# Designing a minibinder for a putative pterin-4-alpha-carbinolamine dehydratase

The target is a putative pterin-4-alpha-carbinolamine dehydratase from a Chitinivibrionales bacterium.

Target sequence: MSLAEKKCKPCEAGTPPLDEQQENELIEQLKGWHLNRQGKHKISKTFEFPGFLDAVRFVVELGHVAEAEGHHPDIHVYYNKVVVDLWTHKIGGLSENDFVMAAKADQINLAAARP

Starting binder: DDEELEAAEAAMRRARARFEEFSLERDGDDVVMRLVLRMPGGSLFPVTVRAPANAENVRAMRRLKRSLARLR

This is the structural model for those sequences.
Amino acid sequence: MSLAEKKCKPCEAGTPPLDEQQENELIEQLKGWHLNRQGKHKISKTFEFPGFLDAVRFVVELGHVAEAEGHHPDIHVYYNKVVVDLWTHKIGGLSENDFVMAAKADQINLAAARP
Amino acid sequence: DDEELEAAEAAMRRARARFEEFSLERDGDDVVMRLVLRMPGGSLFPVTVRAPANAENVRAMRRLKRSLARLR
């Protein structure tokens, strides 16, 4: 089962964050996501679009996925670019949910409106 | 462009999502539009749109704000 096919699971306070070996294994299943270990561990990716309205459509679709999964990314829009930051605030680090959400974000296909 | 706006509007309707709390301000050398995307489950996603503050970008931001107000 791929990351994108998994469902996010409720994450309780007191759950330890993933260790670095687990992070390494999960990040290898993603493309273009950058793992930042300076401070609280997080993963980030910048998505770039032809225009702002395409970026808006991406944000809306990602918001829908986040609502369905109960796990929400930090989203920053810079005109035609969208920076998606994922980490689990309750545990102060990364959980499998962050990687599941990253994989689902990669599958949002605005190209359904283009060849 | 009208086709892109219509596609964005359709996506918002399918998701039953709305943009709220529009503001347009200058922040240093940038023009910044701040808004909130509200999802039907009650989730709020702050969205910041930022571009260098030149006449072309300020015009584009004002046009964009008007277009997004249609999607409220």
């Amino acid at each position: 089962m791929s990351l994108a096919e998994k469902k996010c699971k409720p994450c309780e306070a007191g759950t330890p964050p993933l260790d670095e070996q687990q992070e390494n294994e999960l990040i290898e299943q993603l493309k273009g996501w950058h793992l930042n270990r300076q401070g609280k561990h997080k993963i980030s990716k910048t998505f770039e679009f032809p225009g702002f309205l395409d970026a808006v459509r991406f944000v809306v679709e990602l918001g829908h996925v986040a609502e369905a999964e109960g796990h929400h990314p930090d989203i920053h829009v810079y005109y035609n670019k969208v920076v998606v930051d994922l980490w689990t605030h309750k545990i102060g680090g990364l959980s499998e949910n962050d990687f599941v959400m990253a994989a689902k974000a990669d599958q949002i296909n605005l190209a359904a409106a283009r060849p | 462009d009208d086709e892109e706006l219509e596609a964005a509007e359709a996506a918002m309707r399918r998701a039953r999502a709305r943009f709220e709390e529009f503001s347009l301000e200058r922040d240093g050398d940038d023009v910044v539009m701040r808004l909130v995307l509200r999802m039907p489950g009650g989730s709020l996603f702050p969205v910041t749109v930022r571009a260098p503050a030149n006449a072309e970008n300020v015009r584009a931001m004002r046009r964009l704000k008007r277009s997004l107000a249609r999607l409220r």

All structures and all effects of edits described here are computed predictions, not measurements.

## Round 1: A8I, P40A

Problem: The starting binder has no reliable pose, so its A8 (first helix) and P40 (a loop) have no known partners. What do A8I and P40A do?

Solution: The pair scores above the start and becomes the current lead. I8 rests against target L53, V56 and R57, while A40 makes no consistent contact. Isoleucine plausibly supplies a hydrophobic anchor, though neither edit is tested alone.

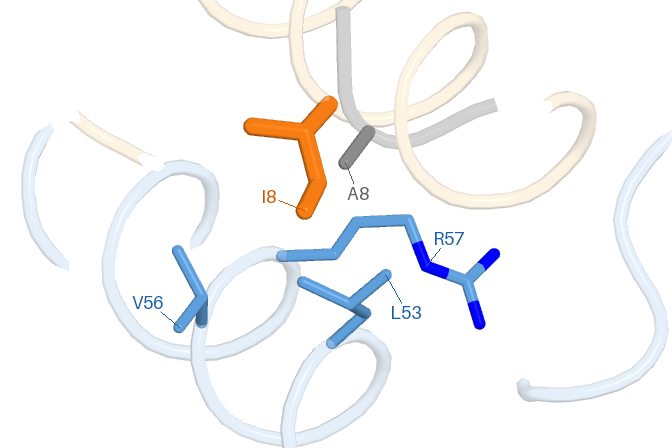
Binder edit A8I beside target L53, V56 and R57, with the old side chain gray, the new one orange and target residues blue. These views use one predicted model apiece and draw its polar contacts as dashes; the text goes by what most predictions agree on, which may be fewer bonds.

## Round 2: N57R, M61I

Problem: In the binder's second helix, N57 grazes target Y79 and M61 has no regular partner. How do N57R and M61I fare?

Solution: Predicted affinity rises sharply, and both edits stay. R57 lies against target Y79 and I61 against target F52, although binder L68 leaves target V56. Covering these aromatic rings probably helps.

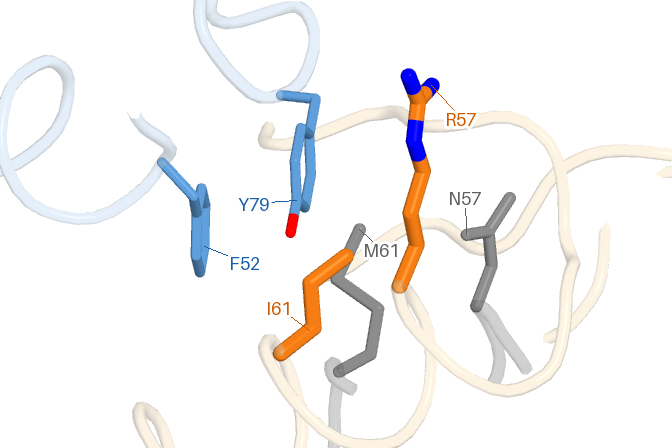
M61I and N57R near target F52 and Y79, with the old binder overlaid on the new pose.

## Round 3: A15L

Problem: Binder A15, in the first helix, touches target H64. What happens with the larger side chain of A15L?

Solution: It scores far below the current lead, and no reliable pose remains. Leucine may not fit among these particular neighbors, but the contacts cannot show why.

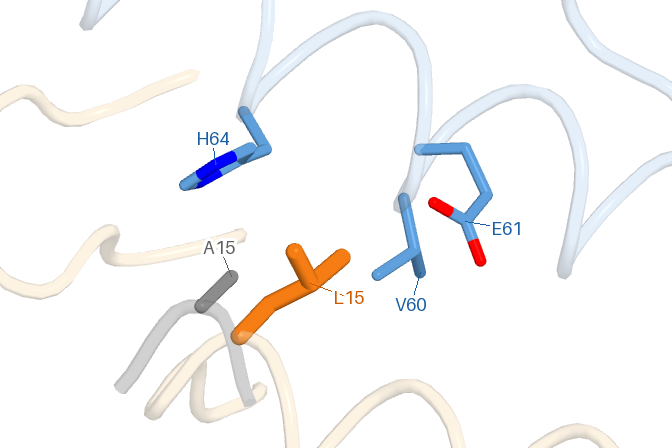
A15L with target V60, E61 and H64.

## Round 4: A15Q, T48N

Problem: Binder A15 touches target H64, and T48, in the third strand, pairs backbones with target V77. What follows from A15Q and T48N?

Solution: They are predicted to weaken binding greatly. Q15 retains target H64 and hydrogen-bonds to E61, while N48 keeps the pairing. Binder V47 replaces L37 against target V59. None of this clearly explains the drop.

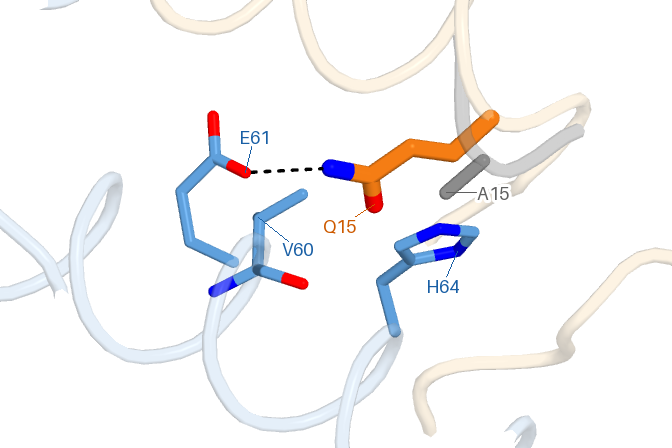
A15Q with target V60, E61 and H64.

## Round 5: I8Y, A10W, R50W, L64W

Problem: Binder I8 touches target L53, V56 and R57; A10 touches P115; R50 pairs with V77 and Y79 and touches Y78; and L64 meets F52, L53 and V56. What if all four turn aromatic?

Solution: Predicted affinity falls steeply, and the pose becomes uncertain. So much added bulk may crowd the interface.

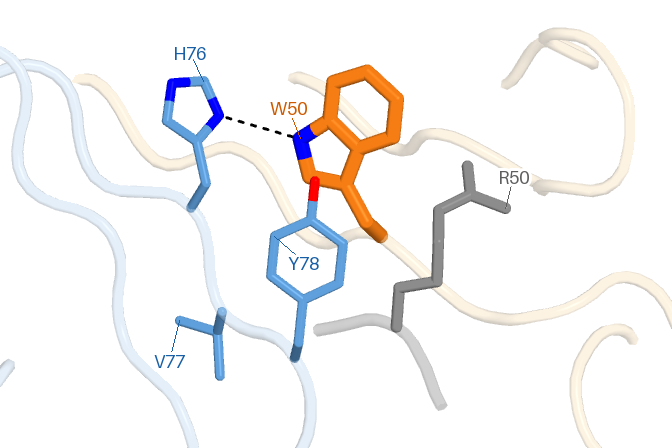
R50W with target H76, V77 and Y78.

## Round 6: A11R, A15L, A17M, A69E

Problem: Binder A11 touches target V60 and A15 touches H64, while A17 (a loop) and A69 (second helix) lack partners. How do these four edits compare?

Solution: They score above the current lead and are kept. R11 forms a salt bridge with target E61, taking over from binder R14. L15 touches target H64, M17 covers V60 and H64, and E69 stays unengaged. Binder F45 and V47 gain target I75 and V59, while binder A7 and F19 lose contacts. A15L scored poorly alone, so its effect apparently depends on its neighbors.

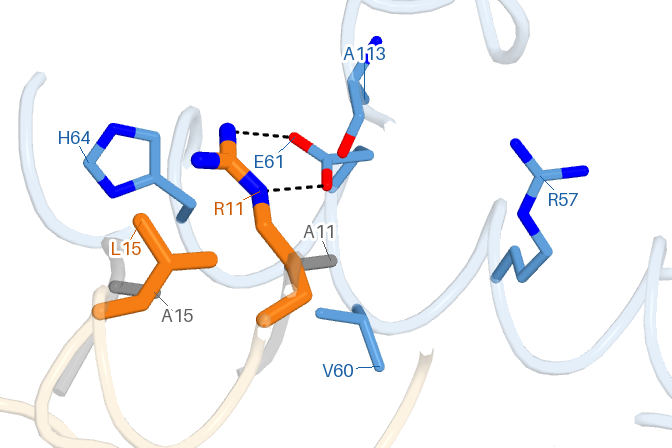
A11R and A15L with target R57, V60, E61 and H64.

## Round 7: I8V, A10W, M17Q, L64W

Problem: Binder I8 touches target L53, V56 and R57; M17 covers V60 and H64; L64 meets F52 and V56; and A10 is now unengaged. What does this set do?

Solution: It lands far below the current lead, without a dependable pose. A10W and L64W recur from round 5, making them suspects, though reduced hydrophobic contact at binder 8 and 17 could also matter.

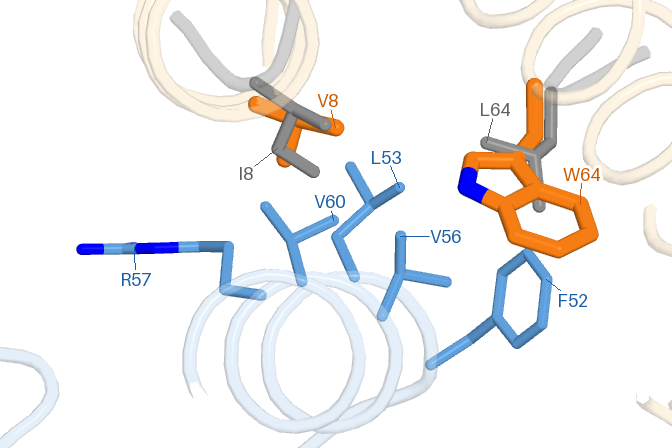
I8V and L64W with target F52, L53, V56, R57 and V60.

## Round 8: L5I, L15A, M39S, G41D

Problem: Binder L5 touches target L53, L15 touches H64, M39 (second strand) meets G63 and E67, and the backbone of loop residue G41 hydrogen-bonds to E67. Which way do these edits move the prediction?

Solution: Predicted affinity drops a long way, and the pose is unresolved. Shorter side chains may leave gaps, and D41 could repel target E67.

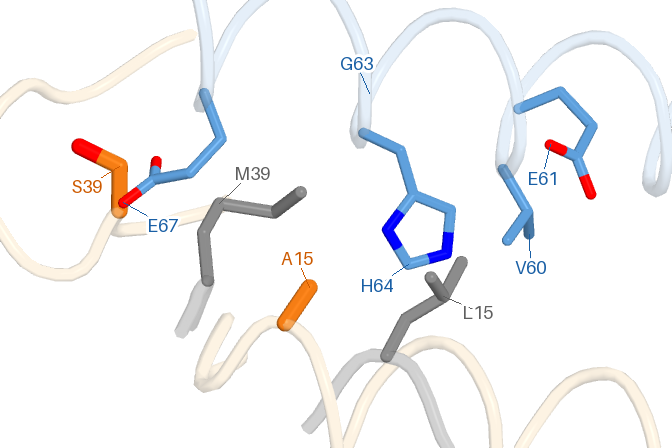
M39S and L15A with target V60, E61, G63, H64 and E67.

## Round 9: E4F, A51D

Problem: Binder E4 touches target L53 and sits near the like-charged D54, while A51 touches Y79. What do E4F and A51D bring?

Solution: The pair is predicted to weaken binding. F4 spreads over target L53, D54 and R57, but D51 loses Y79. Binder F19 and T48 gain contacts, while M17, G41 and V47 lose some. The losses may outweigh the relief of repulsion.

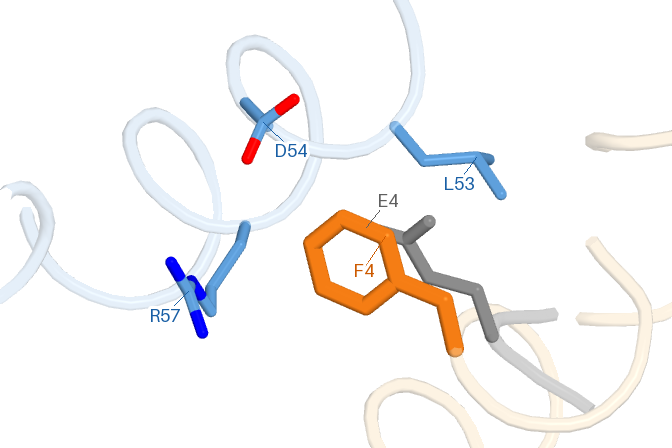
E4F with target L53, D54 and R57.

## Round 10: M39K, G41N, V47L, A60Y

Problem: Binder M39 meets target G63 and E67, G41 bonds to E67, V47 touches V59, and A60 touches F52. How does this combination score?

Solution: It scores far below the current lead, with no trustworthy pose. Larger residues may crowd target V59 and F52, or the binder's loop may need glycine's flexibility.

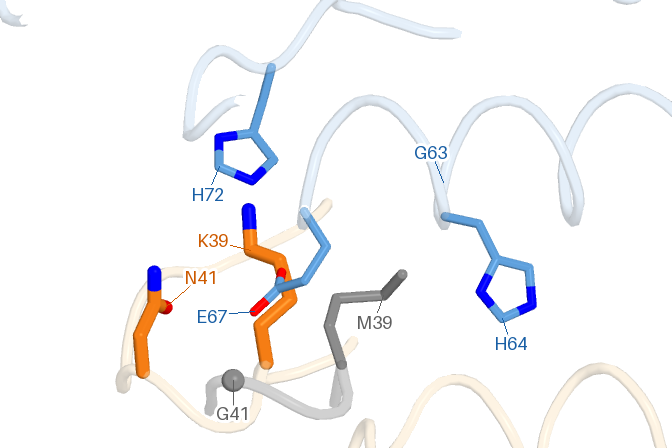
M39K and G41N with target G63, H64, E67 and H72.

## Round 11: E4I, R11K, S43A, R50Y

Problem: Binder E4 touches target L53, R11 forms a salt bridge with E61, S43 hydrogen-bonds to E67, and R50 lies along V77 to Y79. What comes of editing all four?

Solution: Predicted affinity falls sharply. I4, K11 and Y50 preserve those contacts, and Y50 adds a hydrogen bond to target H76. A43, however, loses target E67, so the missing hydroxyl is a possible cause.

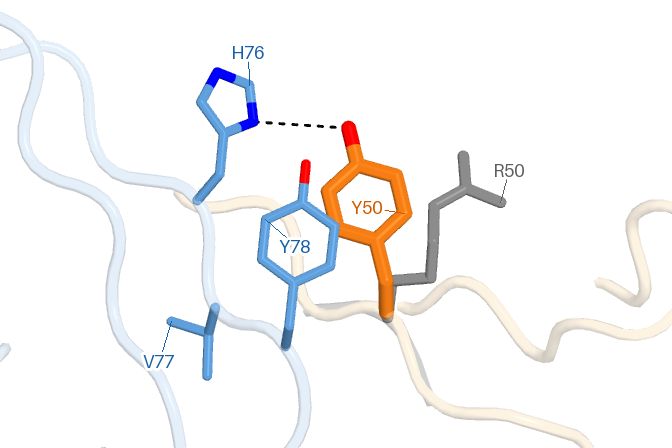
R50Y with target H76, V77 and Y78.

## Round 12: M39L

Problem: Binder M39 rests on target G63 and E67. What difference does M39L make?

Solution: It is predicted to strengthen binding and joins the current lead. L39 keeps both contacts, the backbones of binder G42 and S43 now hydrogen-bond to target E67, and binder M17 reaches target G63. The more compact leucine probably lets the neighboring turn settle around the glutamate.

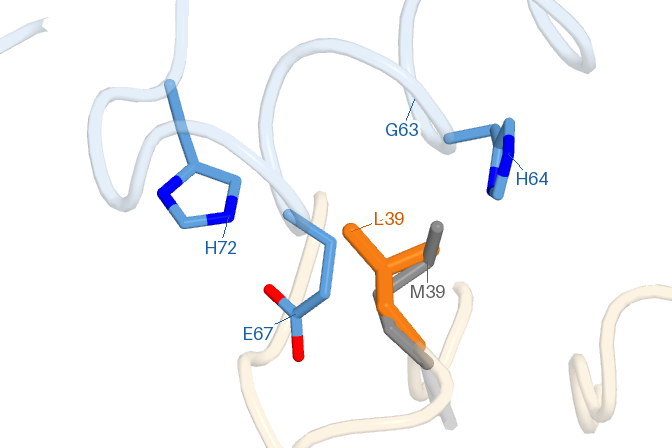
M39L with target G63, H64, E67 and H72.

## Round 13: A40H, S43K

Problem: Binder A40 brushes target E67, while S43 hydrogen-bonds to it and touches H72. How do A40H and S43K fare beside this acid?

Solution: They score far below the current lead. H40 still only brushes target E67. K43 keeps H72, but both it and binder G42 lose their bonds to E67. Serine's geometry seems to matter more than an opposite charge.

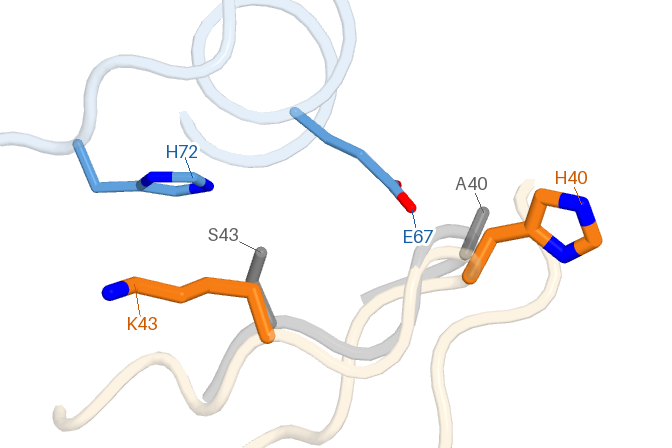
S43K and A40H with target E67 and H72.

## Round 14: L15I, P46V, R50L, L64V

Problem: Binder L15 touches target H64, P46 skims I75, R50 lies along V77 to Y79, and L64 meets F52 and V56. What do these aliphatic replacements do?

Solution: Predicted affinity declines steeply, although each keeps its partners. Binder M17 loses target H64, and S43 loses its backbone bond to target E67. The contacts only partly explain so large a fall.

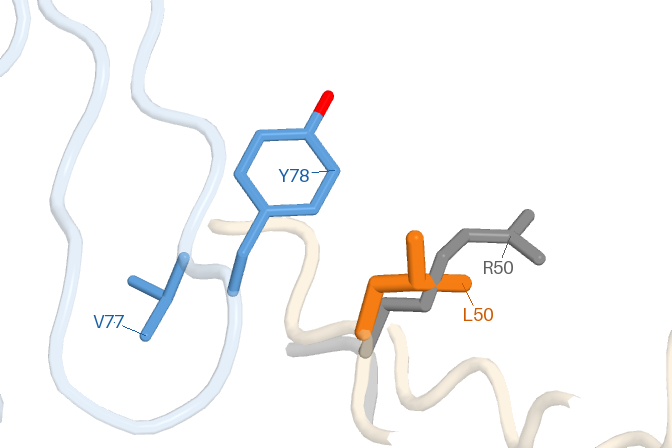
R50L with target V77 and Y78.

## Round 15: V47D

Problem: Binder V47, in the third strand, sits against target V59 and I75. What is the effect of V47D?

Solution: It is predicted to weaken binding severely, leaving no settled pose. Burying a charge against these hydrophobic residues is probably costly, and aspartate also suits strands poorly.

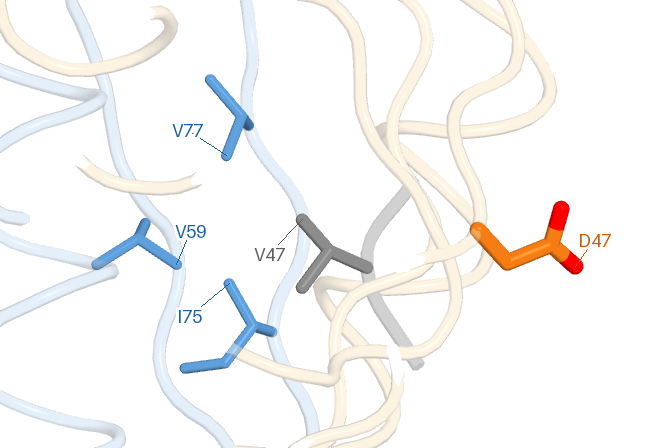
V47D overlaid on the earlier design's pose, with target V59, I75 and V77.

## Round 16: D1S, F19L, F45L, P52A

Problem: Binder D1 grazes target L53, F45 touches G63, H72, P73 and I75, and F19 and P52 lack steady partners. How does this set compare?

Solution: It scores above the current lead and is kept. S1 still grazes target L53, and L19 and A52 remain unengaged. L45 retains only target I75, and L39 loses target G63. The contacts do not explain the gain.

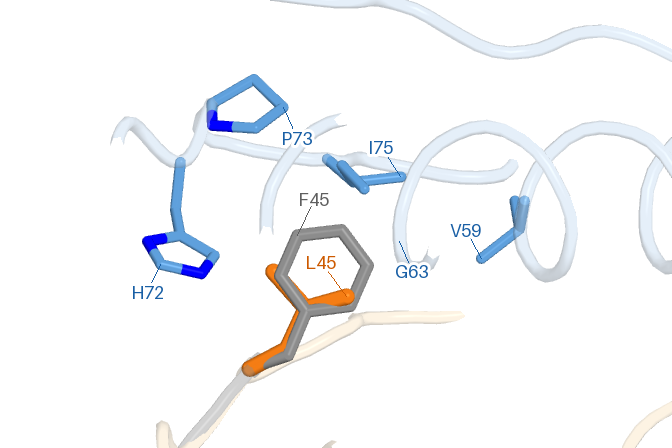
F45L with target V59, G63, H72, P73 and I75.

## What the predictions favor

The best design combines rounds 1, 2, 6, 12 and 16, scoring far above the start with a confidently modelled interface.

Final binder: SDEELEAIEARMRRLRMRLEEFSLERDGDDVVMRLVLRLAGGSLLPVTVRAAANAERVRAIRRLKRSLERLR

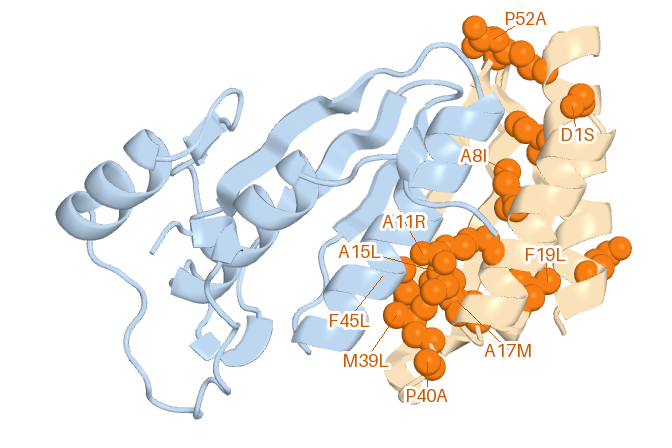
The final complex, with the target pale blue, the binder pale orange and side chains that differ from the start as orange spheres.

The predictions favor medium-sized hydrophobic side chains along the target's helix: binder L5, I8, M12, L15 and M17 cover target L53, V56, V60 and H64, while binder A60, I61 and L64 surround target F52. Binder R11 offers a positive charge to target E61.

Binder T48 and R50 pair backbones with the target strand from I75 to Y79, flanked by nonpolar L45, V47, V49 and A51, with binder R57 against target Y79. Target E67 is best served by hydrogen bonds from the binder's G41, G42 and S43, with leucine at 39.

The clearest thing to avoid is aspartate at binder 47. Tryptophans at binder 10 and 64 and replacements of G41 or S43 also look unfavorable, though these were tested only alongside other edits.